Biochemist: The target is the protein with UniProt accession C3MJB8: MRIKNKIKKRIIELIELAYITARKGDLELAREYIKLAEMYSRKGRIKIPLKYKRMFCRKCYTPLITGVTERRRIRSKILIRTCLICNWQRRYVLSRNKGSNKEN

The starting antibody Fv, numbered sequentially along each chain, is: VH: EVQLLESGGDLVQPGGSLRLSCAASGFTFDNPAMSWVRQAPGKGLEWVSWISGSGKTTEYADSVKGRFTISRDNSQNTLYLQMNSLRVEDTAVYICAREDYVFWYGYYNFDHWGQGTLVTVSS VL: DIQMTQSPSSLSASVGDRVTITCRASQSIQSNLAWFQQKPGKAPKSLIYAASSRQSKVPTQFSGSGSGTDFTLTISSLQPEDFATYYCQQEYSTPYTFGGGTKVEIK

Structural biologist: All structures and binding effects here are computed with a model, not measured.

Biochemist: The first trial pairs heavy Phe103→Tyr in CDR-H3 with light Tyr92→Trp in CDR-L3. What happens?

Structural biologist: The modelled interface deteriorates sharply. Originally, heavy Phe103 nestles among target Arg54, Leu79, Arg81 and Tyr92, while light Tyr92 makes a backbone hydrogen bond to target Arg23. The variant cannot be placed reliably. An added hydroxyl or a bulkier ring may fit badly, but neither mutation can be singled out.

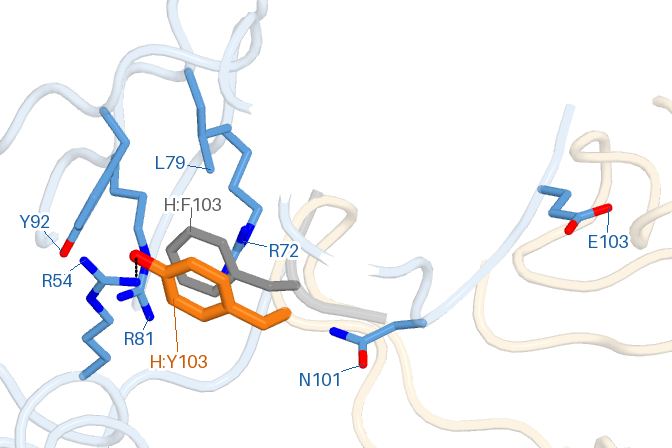
Heavy Phe103→Tyr near target Arg54, Leu79, Arg81 and Tyr92, with the old side chain gray, the new one orange and target residues blue. Dashes in these pictures mark polar contacts in a single prediction; the discussion ignores those that don't recur across predictions.

Biochemist: What about heavy Asn31→Asp, in CDR-H1?

Structural biologist: The prediction is essentially unchanged, so the start remains the working design. Either residue makes a backbone hydrogen bond to target Lys51, which may explain the tolerance.

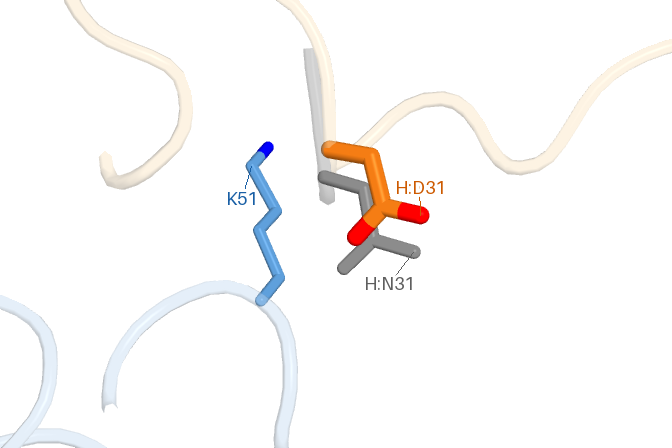
Heavy Asn31→Asp beside target Lys51.

Biochemist: And heavy Asn31→Asp together with heavy Asn109→Tyr, in CDR-H3?

Structural biologist: That pair comes out slightly ahead, and both enter the working design. The bond to target Lys51 persists, and neither residue at heavy 109 touches the target consistently. Since Asp31 alone is neutral, Tyr109 may supply the edge, though the contacts don't show how.

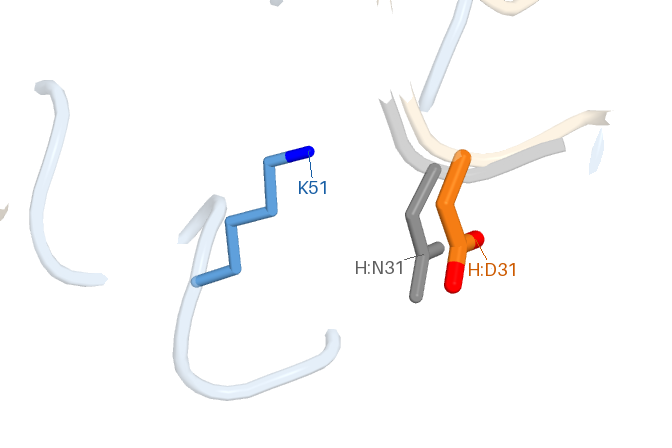
Heavy Asn31→Asp with target Lys51.

Biochemist: Suppose heavy Asp31→Asn accompanies heavy Phe103→Met.

Structural biologist: The variant falls far behind in the prediction, with no dependable placement on the target. Asn31 is tolerated in the starting design, so suspicion falls on methionine. Its flexible chain probably cannot replace a flat ring lying against the target's leucine, tyrosine and arginines.

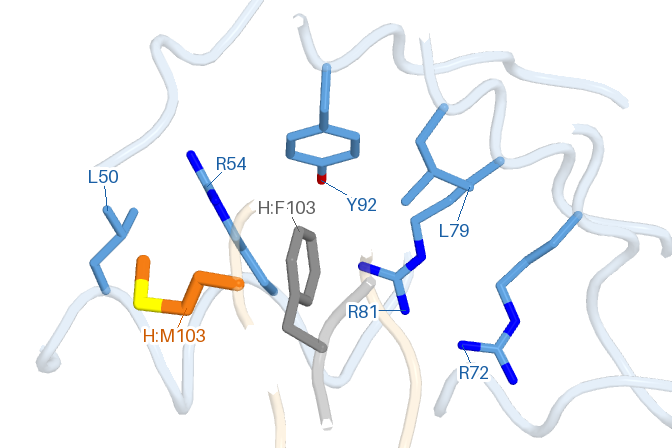
Heavy Phe103→Met among target Arg54, Arg72, Leu79, Arg81 and Tyr92.

Biochemist: How does heavy Asp31→Asn fare with heavy Phe103→Leu?

Structural biologist: Again the modelled interface deteriorates greatly, and the new contacts are too uncertain to read. Leucine is hydrophobic but shorter and branched, suggesting that this site needs phenylalanine's shape as well as its greasiness.

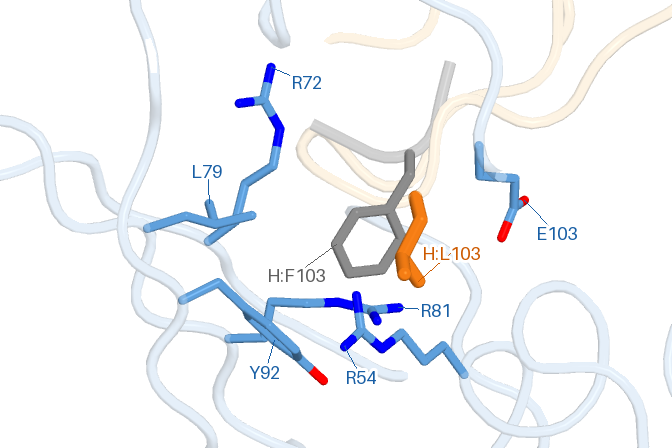
Heavy Phe103→Leu among target Arg54, Arg72, Leu79, Arg81 and Tyr92.

Biochemist: And heavy Asp31→Asn with heavy Ser52→Arg, in CDR-H2?

Structural biologist: This comes out far behind too. Heavy Ser52 sits against target Glu16, on a helix, and hydrogen-bonds to it. Arginine could in principle pair with glutamate, but no trustworthy arrangement emerges. It is probably too long for a space that serine fits.

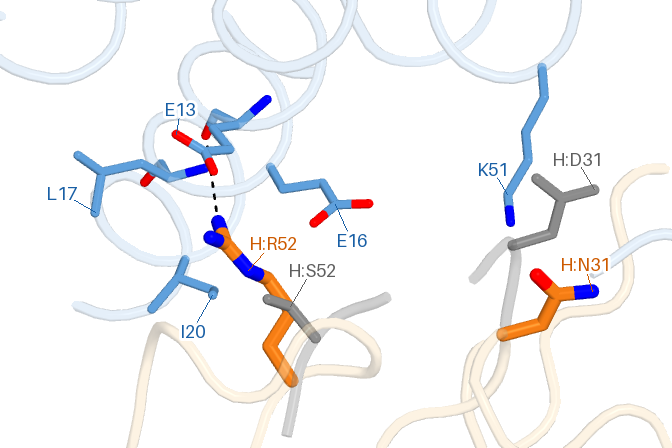
Heavy Ser52→Arg and Asp31→Asn with target Glu13, Glu16, Leu17, Ile20 and Lys51.

Biochemist: What does light Glu91→Ala do in CDR-L3?

Structural biologist: The modelled interface improves, and the working design takes the alanine. The glutamate only grazes target Arg23, and alanine has no lasting contact. Elsewhere, heavy Tyr108 gains a hydrogen bond to target Tyr19, so the benefit may be indirect.

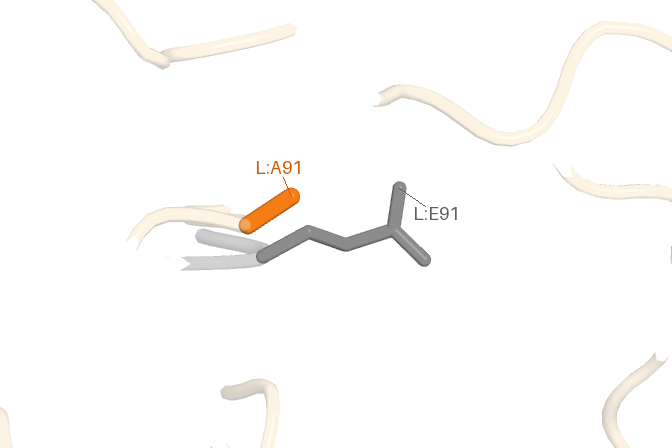
Light Glu91→Ala, with no target residue near enough to draw.

Biochemist: Then heavy Val102→Asp, in CDR-H3?

Structural biologist: It comes out ahead and is kept. Neither residue steadily touches the target, and the bond from heavy Tyr108 to target Tyr19 disappears, so the contacts don't explain the gain. A negative charge might suit this lysine- and arginine-rich target at a distance.

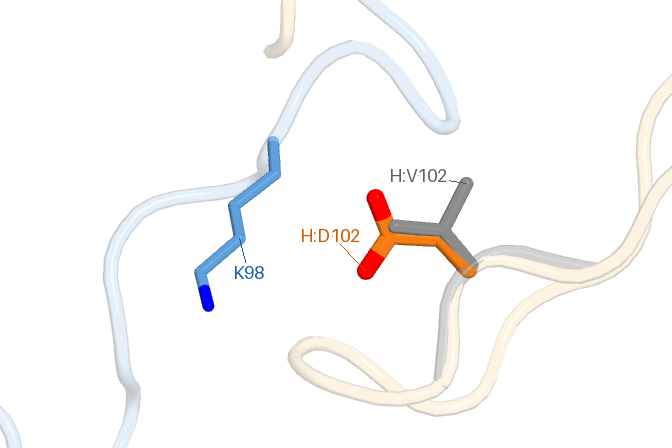
Heavy Val102→Asp near target Lys98.

Biochemist: In the same loop, what follows from heavy Trp104→Arg?

Structural biologist: The prediction stays about level, and the working design retains tryptophan. Its ring lies against target Ile74, Lys77, Ile78, Leu79 and Leu94. Arginine still reaches Ile74 and Leu94 and keeps the backbone hydrogen bond to target Arg72, while light Tyr96 gains a bond to target Arg23. Together these may offset the lost packing.

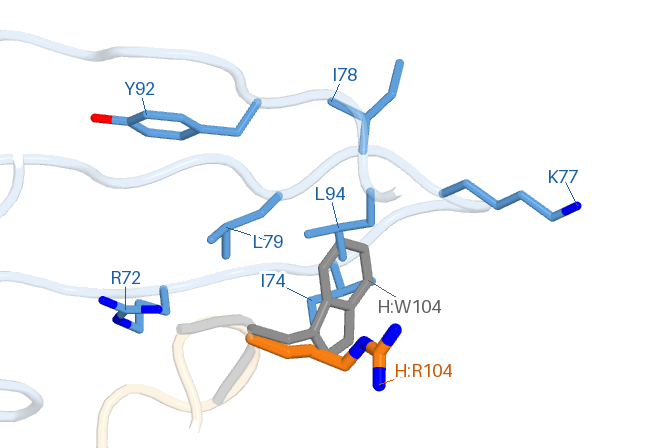
Heavy Trp104→Arg with target Arg72, Ile74, Lys77, Ile78, Leu79 and Leu94.

Biochemist: How about light Tyr96→Glu, in CDR-L3?

Structural biologist: The modelled interface deteriorates severely. Light Tyr96 has no persistent target contact in the working design, and glutamate makes none. Farther off, heavy Tyr101 loses its hydrogen bond to target Arg72, and heavy Trp104 leaves target Ile74 and Lys77, although other contacts form. Perhaps the tyrosine supports the neighbouring CDR-H3 loop in a way a small, charged residue cannot.

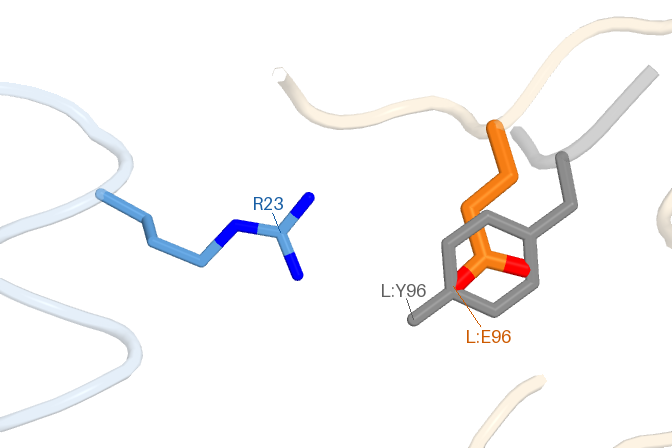
Light Tyr96→Glu near target Arg23.

Biochemist: What is the effect of heavy Lys56→Tyr, in CDR-H2?

Structural biologist: Tyrosine comes out ahead and joins the working design. Lysine rests only against target Glu13, whereas the ring spans Lys9, Ile12 and Glu13 along that helix. The antibody also shifts: heavy Asp31 forms a salt bridge with target Lys51, and target Glu16 gains a hydrogen bond from heavy Thr57 while losing a backbone one from heavy Ser54. Broader coverage of the helix plausibly drives the gain.

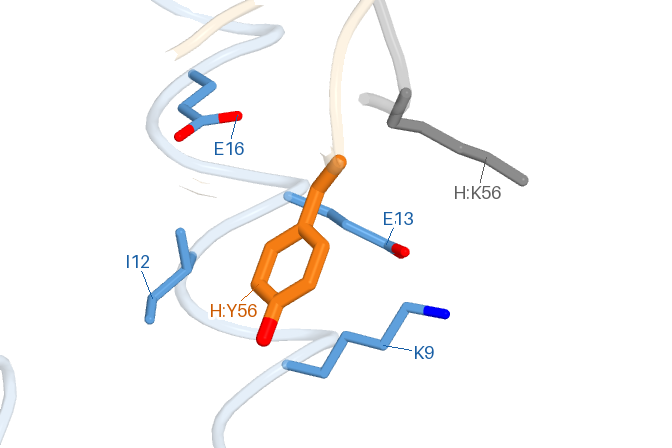
Heavy Lys56→Tyr beside target Lys9, Ile12, Glu13 and Glu16.

Biochemist: And light Asn32→Glu, in CDR-L1?

Structural biologist: It slips slightly behind. The hydrogen bond to target Arg23 becomes a salt bridge, but the bridge between heavy Asp31 and target Lys51 goes, and heavy Glu99 approaches the like-charged target Glu103. The new charge pair apparently does not repay those costs.

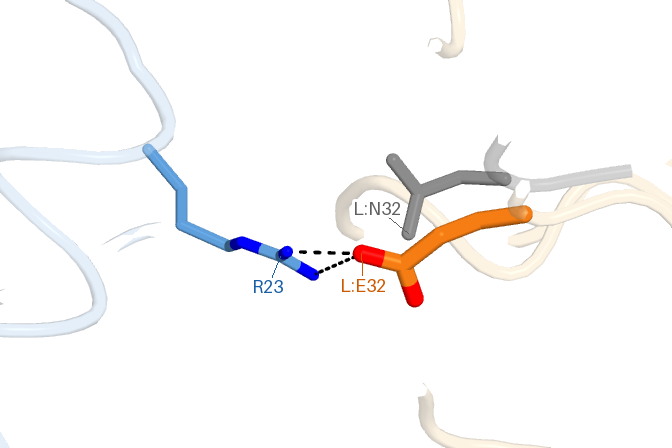
Light Asn32→Glu beside target Arg23.

Biochemist: What if light Ala91→Glu restores the original residue?

Structural biologist: The prediction hardly moves, so alanine stays. Both residues now merely brush target Arg23. Alanine's earlier advantage seems to depend on the surrounding design.

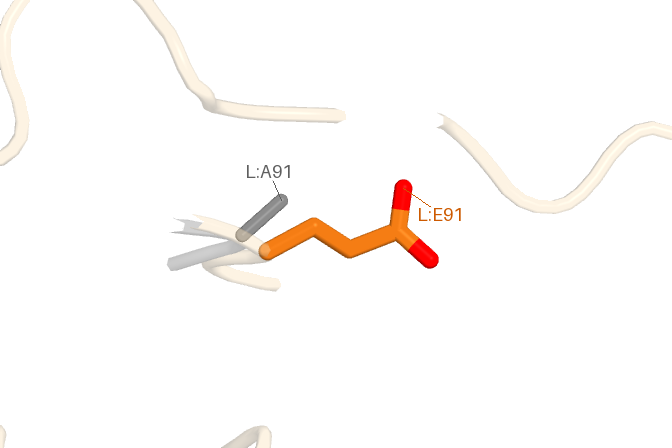
Light Ala91→Glu, with no target residue close enough to show.

Biochemist: How does light Asn32→Trp turn out?

Structural biologist: The modelled interface improves slightly, and the mutation is kept. Tryptophan gives up the hydrogen bond to target Arg23, settles against the target loop at Ile65 and Thr66, and bonds to the Thr66 backbone. Light Ala91 picks up a backbone bond to target Arg23, and light Gln30 bonds to the backbone of target Gly67. An indole offers both a broad face and a hydrogen-bond donor, which may suit this loop.

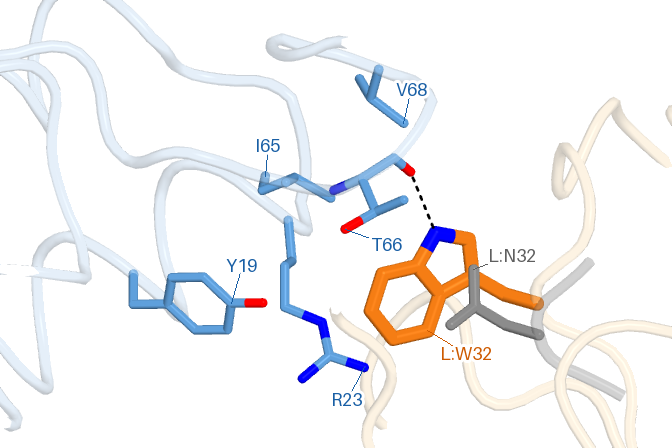
Light Asn32→Trp with target Tyr19, Arg23, Ile65, Thr66 and Val68.

Biochemist: And heavy Trp50→Phe, at the start of CDR-H2?

Structural biologist: That comes out behind, so tryptophan stays. It leans on target Ile20, which the smaller ring apparently cannot reach steadily. The salt bridge from heavy Glu59 to target Lys24 is lost as well.

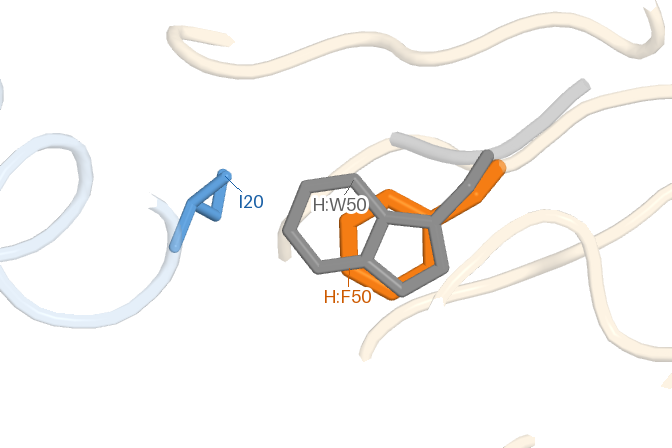
Heavy Trp50→Phe near target Ile20.

Biochemist: Which design is best overall?

Structural biologist: The one carrying heavy Asn31→Asp, Lys56→Tyr, Val102→Asp and Asn109→Tyr, with light Asn32→Trp and Glu91→Ala. It comes out far ahead of the start, with a confidently predicted interface. Its sequence is: VH: EVQLLESGGDLVQPGGSLRLSCAASGFTFDDPAMSWVRQAPGKGLEWVSWISGSGYTTEYADSVKGRFTISRDNSQNTLYLQMNSLRVEDTAVYICAREDYDFWYGYYYFDHWGQGTLVTVSS VL: DIQMTQSPSSLSASVGDRVTITCRASQSIQSWLAWFQQKPGKAPKSLIYAASSRQSKVPTQFSGSGSGTDFTLTISSLQPEDFATYYCQQAYSTPYTFGGGTKVEIK

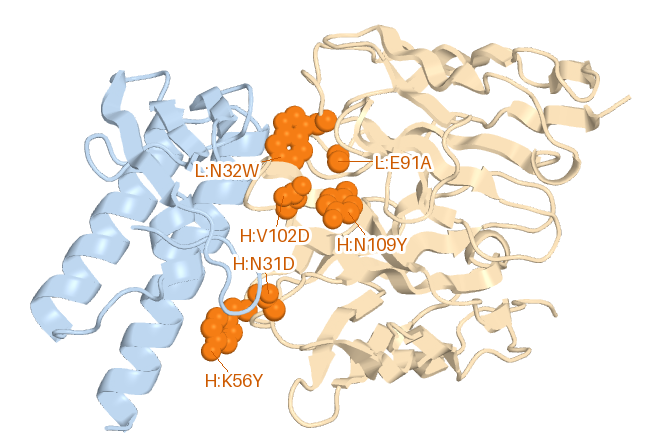
The whole final complex, with the target pale blue, the antibody pale orange and side chains that differ from the start as orange spheres.

Biochemist: So what does this target want from a binder?

Structural biologist: The predictions favor aromatic packing supported by hydrogen bonds. Against the target's strands, they favor phenylalanine at heavy 103 and accept tryptophan or arginine at heavy 104, both positions making backbone bonds to target Arg72. Along the helix, they favor tyrosine at heavy 56, tryptophan at heavy 50 over target Ile20, and small hydroxyl-bearing residues around target Glu16. Tryptophan at light 32 adds a little at the target's Thr66 loop, while heavy Asp31 and Glu59 pair with target lysines.

They argue against shrinking heavy Trp50 or putting glutamate at light 96, and, from paired mutations only, against replacing heavy Phe103 or crowding heavy 52 with arginine. A matching charge alone does not ensure better predicted binding: the side chain also has to fit without disturbing the contacts around it.